# Side-chain swaps in a minibinder against a glycosyl hydrolase 108 protein

The target was a glycosyl hydrolase 108 family protein from Larsenimonas.

Target sequence: MSFIETAEDVLNFRERFSADHRNALHWDTGWCGQGRLKGARAGLAAFHHPTLALNRLSDAAVIEIYEREYIRPMALERLSRSVAAFMLDTALGMGRESACRLLENDMCLIGDQGECDDEALINALLFKRLGCLNRSALLSEVRRKEVRRLMRVFDQCCALEGESMLF

Starting minibinder: MEEIKKVIREVLKAAKRKPTKIEITKDLRKKFRLDPNFRVYIAYVTTDDGIYLFIIVRYEEDGKVYYDVNARKVSS

Structure prediction before any mutation:
Amino acid sequence: MSFIETAEDVLNFRERFSADHRNALHWDTGWCGQGRLKGARAGLAAFHHPTLALNRLSDAAVIEIYEREYIRPMALERLSRSVAAFMLDTALGMGRESACRLLENDMCLIGDQGECDDEALINALLFKRLGCLNRSALLSEVRRKEVRRLMRVFDQCCALEGESMLF
Amino acid sequence: MEEIKKVIREVLKAAKRKPTKIEITKDLRKKFRLDPNFRVYIAYVTTDDGIYLFIIVRYEEDGKVYYDVNARKVSS
Repeated sequence: MSFIETAEDVLNFRERFSADHRNALHWDTGWCGQGRLKGARAGLAAFHHPTLALNRLSDAAVIEIYEREYIRPMALERLSRSVAAFMLDTALGMGRESACRLLENDMCLIGDQGECDDEALINALLFKRLGCLNRSALLSEVRRKEVRRLMRVFDQCCALEGESMLF
Repeated sequence: MEEIKKVIREVLKAAKRKPTKIEITKDLRKKFRLDPNFRVYIAYVTTDDGIYLFIIVRYEEDGKVYYDVNARKVSS
């Protein structure tokens, strides 16, 4: 149940906020101009999933891949709905291990017994993702779009827990 | 700085809220190793509808300044 909710939340975010990339083609090598152009779907890139017909995946198939490849291995079911969704989005963008590493040094956000303040945790994750964008080699227009996307996803994740948003 | 307070007032005006107190918390650049082109501000803002936590990302690209804002009501 909670795995399906998190996967559905993130699939919705990716379809709403990545519209200019919804039917994007990706080089299966990960390098522009090398290899074959293949589809992408909802953050699943061809070079990570070379055997899948990504442009033909059903929503259910995407949700299953999110659960199998990300949610379960990252133990996201232990997190709140908002933090889990934001972590899944992070992992789709930078990889499973990189996403987990963003949190490994934030002791003030994780209690002594593995419990954490969800508000502090999701804020710290946002700040670390902003740091990654700040240090990236992206062109300034692309970086600006990525910052805007990040803030929109953050707003939606915060709203999942019934927080009263100003907008 | 007054720049960030202006952004908060513009956001509140668009949301039809009236600020009565704005308390800007120091930005977190050093903790997250953000360079001067990226600044993050946290503010607690008292309004006619309660207290809001603002997170404001200010960044510069090609000589232009951009703001992105998250604002949510604080549970007392």

Every structure and binding outcome described here came from computation, not from experiment.

## The binder's sheet and its neighboring loops

When I42T was introduced into the starting design, predicted binding to the target improved. I42, on the binder's second strand, had rested against target F127, whereas the smaller, more polar threonine only grazed that ring. Elsewhere, binder E61 gained hydrogen bonds to target S140 and the backbone of E141, and moved its salt bridge from target R143 to R144. The benefit may have come from this adjustment, since the reduced contact at position 42 did not explain it. The variant became the running best.

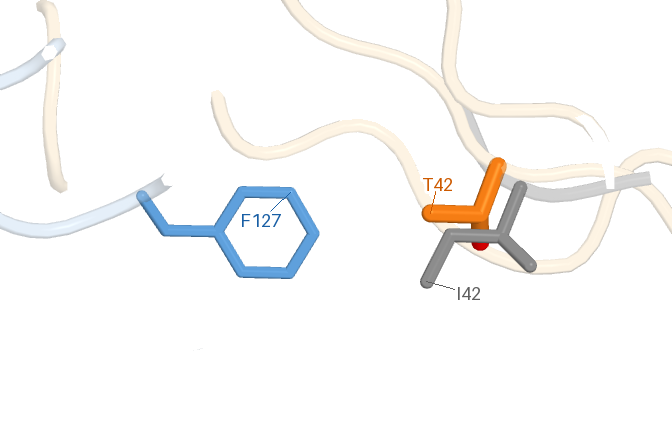
I42T beside target F127, with the old side chain in gray, the new one in orange and the target in blue. These views use one predicted model apiece and draw its polar contacts as dashes; the text goes by what most predictions agree on, which may be fewer bonds.

Between the running best and a variant carrying D35S and Y52P, the better predicted binder was the running best, by far. Binder D35, in a loop, had touched target N134 and hydrogen-bonded to it through the backbone, while Y52, on the third strand, had lain against target L166. The variant could not be placed reliably on the target. Proline lacks a backbone amide hydrogen and suits strands poorly, which made it a plausible cause, though neither swap was tried alone.

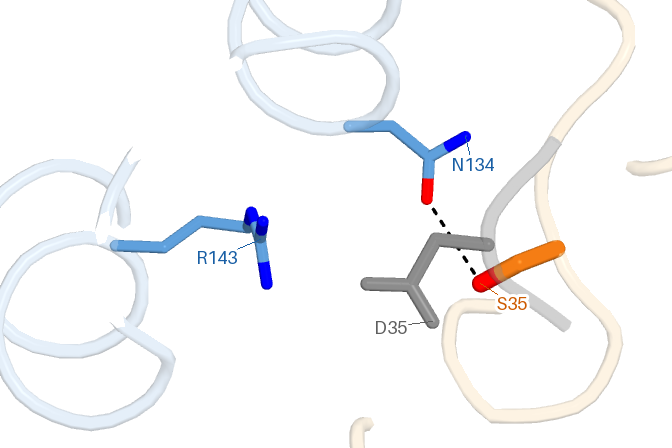
D35S with target N134 and R143.

The computed outcome for V69W, A71S, R72K and K73H together, compared with the running best, was a large loss. All four lay on the binder's fourth strand, where A71 and K73 had paired backbone to backbone with target L166 and S164. Between them, binder R72 had reached target N123, C158, E163 and M165, while V69 made only glancing contacts. No dependable complex emerged. The swaps may have disturbed the pairing of the two strands, but no single one could be blamed.

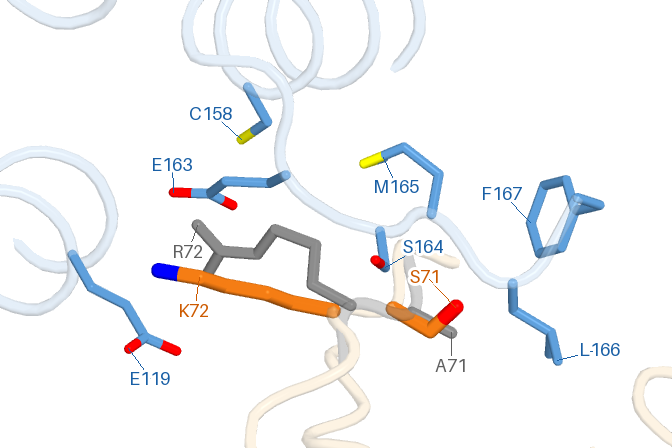
R72K and A71S near target E119, C158 and the stretch from E163 to F167.

With I55V present, the binder's hold on the target was predicted to loosen sharply. I55, on the binder's third strand, had nestled against a hydrophobic patch formed by target L126, F127 and F154. Valine keeps the branched, nonpolar character and is only one carbon smaller, yet it left the binding arrangement uncertain. The patch apparently needed the full reach of isoleucine.

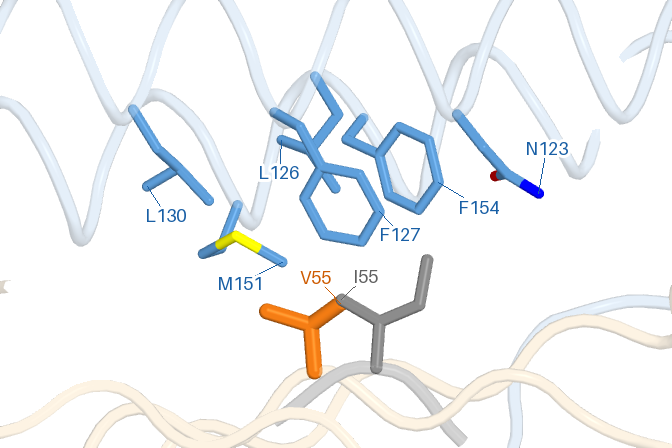
I55V among target L126, F127, L130, M151 and F154.

When R17M and N70M were introduced into the running best, modelled binding weakened greatly. N70, on the binder's fourth strand, had touched target F154 and hydrogen-bonded to D155. Methionine touched both but could not supply that bond. In a binder loop, M17 settled against target M165, where arginine had only brushed L166. Binder A15 and A71 gained contact with target F167, and Y52 with M165, but binder L12 and A15 lost target L166, and L28 lost F127. The new nonpolar contacts seemed not to repay what was given up, although the two swaps were not separated.

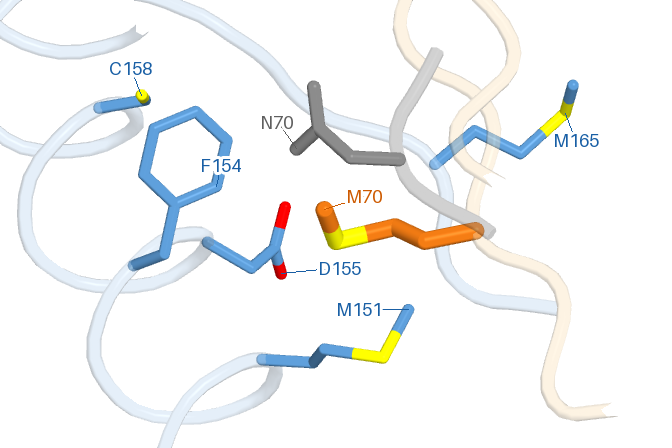
N70M with target M151, F154, D155, C158 and M165.

## The target's terminal strand and adjacent helices

Of the running best and the Y52Q variant, the running best was expected to bind much better. The binder's tyrosine had leaned on L166 in the target's terminal strand, and with glutamine no convincing fit was found. A flexible polar amide was probably a poor substitute for a broad aromatic surface beside that leucine.

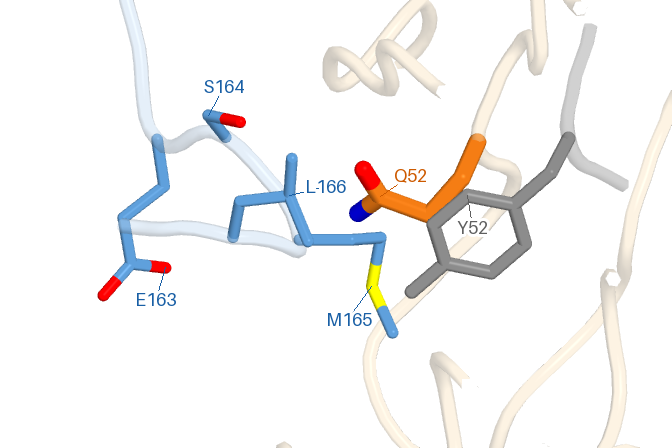
Y52Q beside target E163, S164, M165 and L166.

For T42I with I55S, the predicted result against the running best was a heavy loss. Binder T42 had skimmed target F127, and I55 had met L126, F127 and F154. The variant had no well-defined position on the target. Because T42I merely restored the starting residue, which had supported an interface, the likelier cause was the small, polar serine facing the hydrophobic patch.

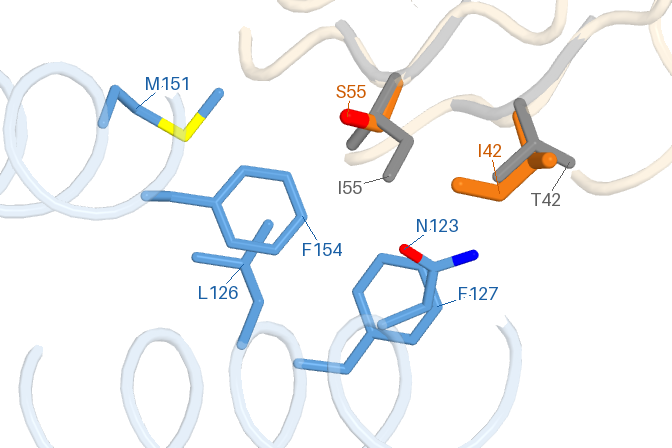
I55S and T42I with target L126, F127, M151 and F154.

Once R72A was present, the binder's computed grip slackened severely. Binder R72 had hydrogen-bonded to target N123, formed a salt bridge with E163 and lain along C158 and M165. Arginine can do all this because it carries a charged tip on a long aliphatic stem. Alanine offers neither feature, which may explain why no trustworthy complex was obtained.

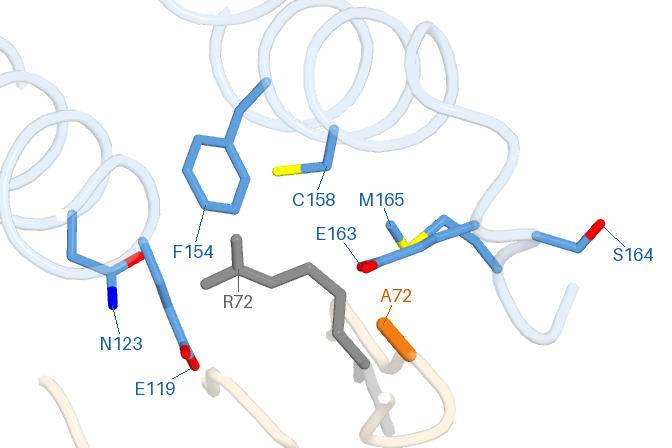
R72A with target E119, N123, C158, E163 and M165.

When R72V was put into the running best, predicted binding became far weaker. Valine offered more nonpolar surface than alanine for target C158 and M165, but the binder's placement was again unresolved. Together, the two variants suggested that the site needed length and polar bonding to target N123 and E163, which a short hydrophobic side chain could not provide.

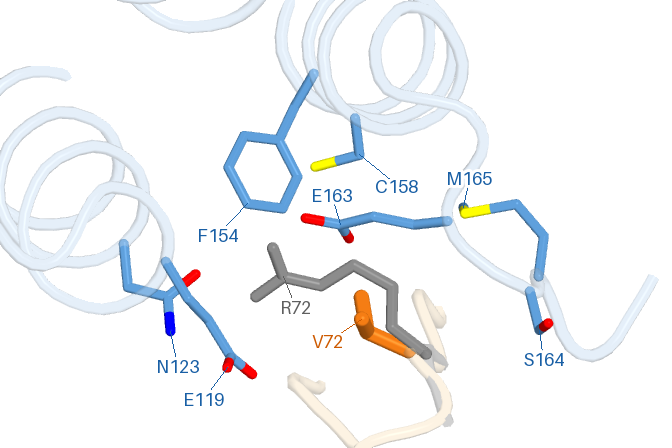
R72V with target E119, N123, C158, E163 and M165.

## The target's helical face

Between the running best and the variant with F38M and Y59I, neither was clearly the better predicted binder. F38, on the binder's second strand, had contacted target L133, N134, R143 and V147, whereas methionine met L130 and N134. On the binder's third strand, I59 gave up the tyrosine's hydrogen bond to the backbone of target S140, kept contact with R144 and added V147. Binder A14 and A15 also reached target F167. The exchanges appeared to balance, and the variant was not carried forward.

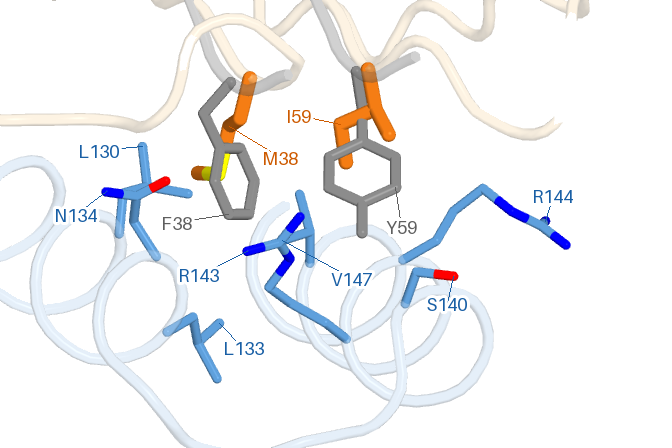
F38M and Y59I with target L130, N134, S140, R144 and V147.

The modelled outcome for N70F, relative to the running best, was a large loss. The binder's asparagine had combined contact with target F154 and a hydrogen bond to D155, and phenylalanine left no credible bound arrangement. Both nonpolar replacements tried at this position appeared in much poorer variants, suggesting that a compact polar group suited the spot despite the aromatic ring next to it.

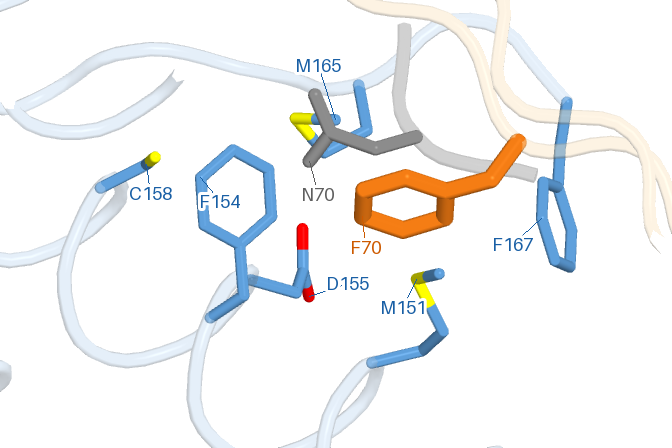
N70F near target F154, D155, C158, M165 and F167.

With L53F and Y59I present, the binder's hold was predicted to tighten. On the binder's third strand, L53 had lightly touched target E119 and N123, and phenylalanine only brushed N123. Binder I59 again traded the hydrogen bond to target S140 for contact with V147 while keeping R144, and binder A15 gained target F167. These modest changes did not readily explain the gain, and since Y59I had also appeared in a neutral variant, neither swap could be credited alone. Both entered the running best.

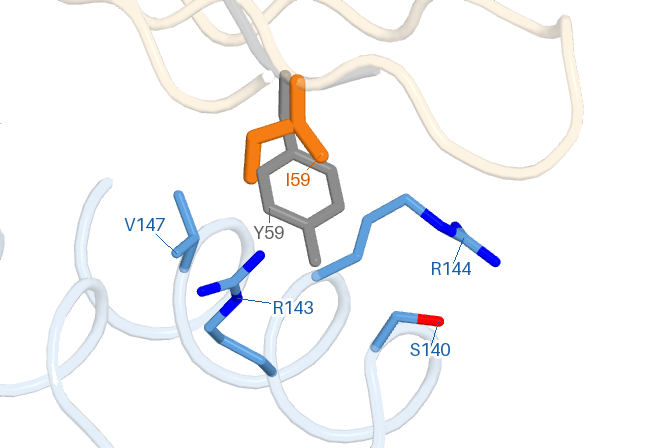
Y59I with target S140, R143, R144 and V147.

## The rim of the interface and the surfaces within it

When K31R was introduced into the running best, computed binding was left essentially unchanged. At this position in the binder's second helix, neither lysine nor arginine made a lasting contact with the target. Exchanging one long, positive side chain for another presumably altered little there, and K31 was retained.

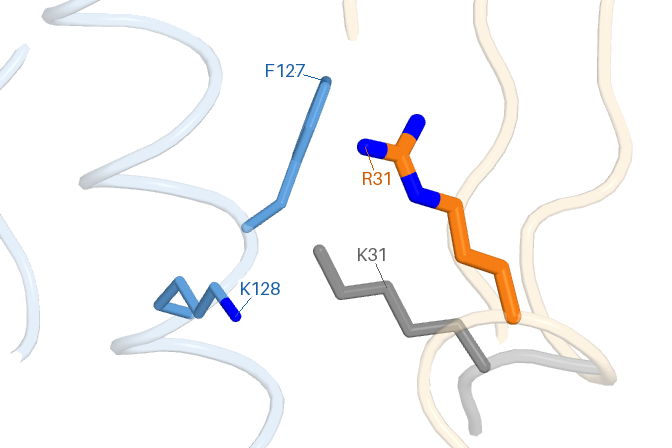
K31R with target F127 and K128.

Of the running best and the E61L variant, the predictions strongly preferred the running best. E61, at the end of the binder's third strand, had hydrogen-bonded to target S140 and the backbone of E141 and formed a salt bridge with R144. Leucine could make none of these bonds, and the variant found no reliable seat on the target. This polar edge seemed to call for a charged hydrogen-bond acceptor.

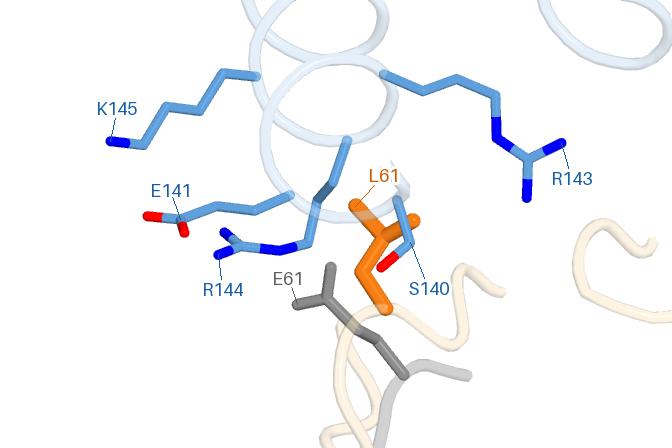
E61L with target S140, E141, R143 and R144.

The predicted outcome for R17F, F32Y, D35T and Y52W together, set against the running best, was a gain. In the binder's second helix, F32 had touched target G131, whereas tyrosine lay against F127 and K128 and hydrogen-bonded through its backbone to R135. Binder D35 had by then been forming a salt bridge with target R143, and threonine instead bonded to N134 through both backbone and side chain. Binder F17 and W52 both met target M165, with W52 also against E163, where their predecessors had touched L166.

Elsewhere, binder V69 gained a backbone pairing with target F167, and E61 regained its salt bridge with target R143. Binder L12 and A15 lost target L166, F38 lost target R143, and binder D49 came close to the like charge of target E163. Aromatic cover around the terminal strand and the added hydrogen bonds plausibly outweighed these costs, though no swap was isolated. All four were carried forward.

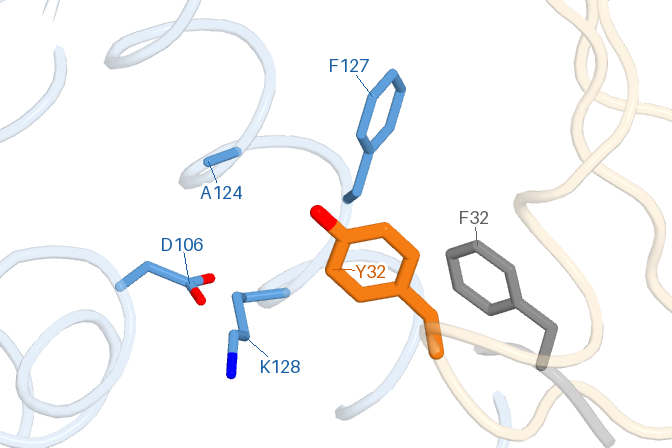
F32Y with target D106, A124, F127 and K128.

With T42V, I55A, E61A and R72A all present, the binder's hold was expected to loosen drastically. Binder T42 had made only slight contact with target F127, but I55 had filled the hydrophobic patch, E61 had engaged target S140 and R143, and R72 had reached target N123, C158 and S164. No secure placement remained. The result agreed with the losses from single swaps at positions 55, 61 and 72, although each swap's share here was unknown.

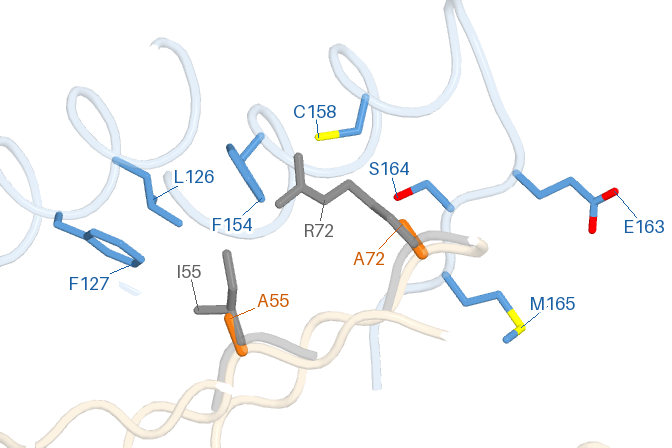
R72A and I55A with target L126, F127, F154, C158 and S164.

## The interface as a whole

The best design overall carried R17F, F32Y, D35T, I42T, Y52W, L53F and Y59I. It was predicted to bind far better than the starting design, and its interface was modelled with confidence.

Final minibinder: MEEIKKVIREVLKAAKFKPTKIEITKDLRKKYRLTPNFRVYTAYVTTDDGIWFFIIVRIEEDGKVYYDVNARKVSS

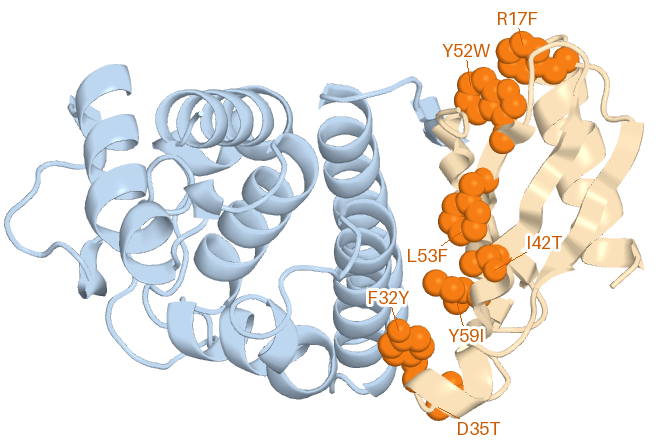
The whole final complex, with the target in pale blue, the binder in pale orange and the side chains that differ from the start as orange spheres.

The predictions favored a binder that covered the target's helical face with nonpolar side chains while pairing with its terminal strand. At the center, binder I55 met target L126, F127 and F154, flanked by binder L28, F38, V40, V57 and I59. The backbones of binder V69, A71 and K73 paired with target F167, M165 and E163, a register shifted from that of the starting design.

Around this core, the preferred binder residues were glutamate at 61 for target S140 and the nearby arginines, asparagine at 70 for target D155, and arginine at 72 for target N123 and C158. Aromatic residues at binder positions 17, 32 and 52, with threonine at 35 for target N134, were favored as a group. The predictions argued against shortening I55, putting nonpolar residues at 61 or 70, trimming R72, replacing the ring at 52 with glutamine or proline, or changing much of the fourth strand at once.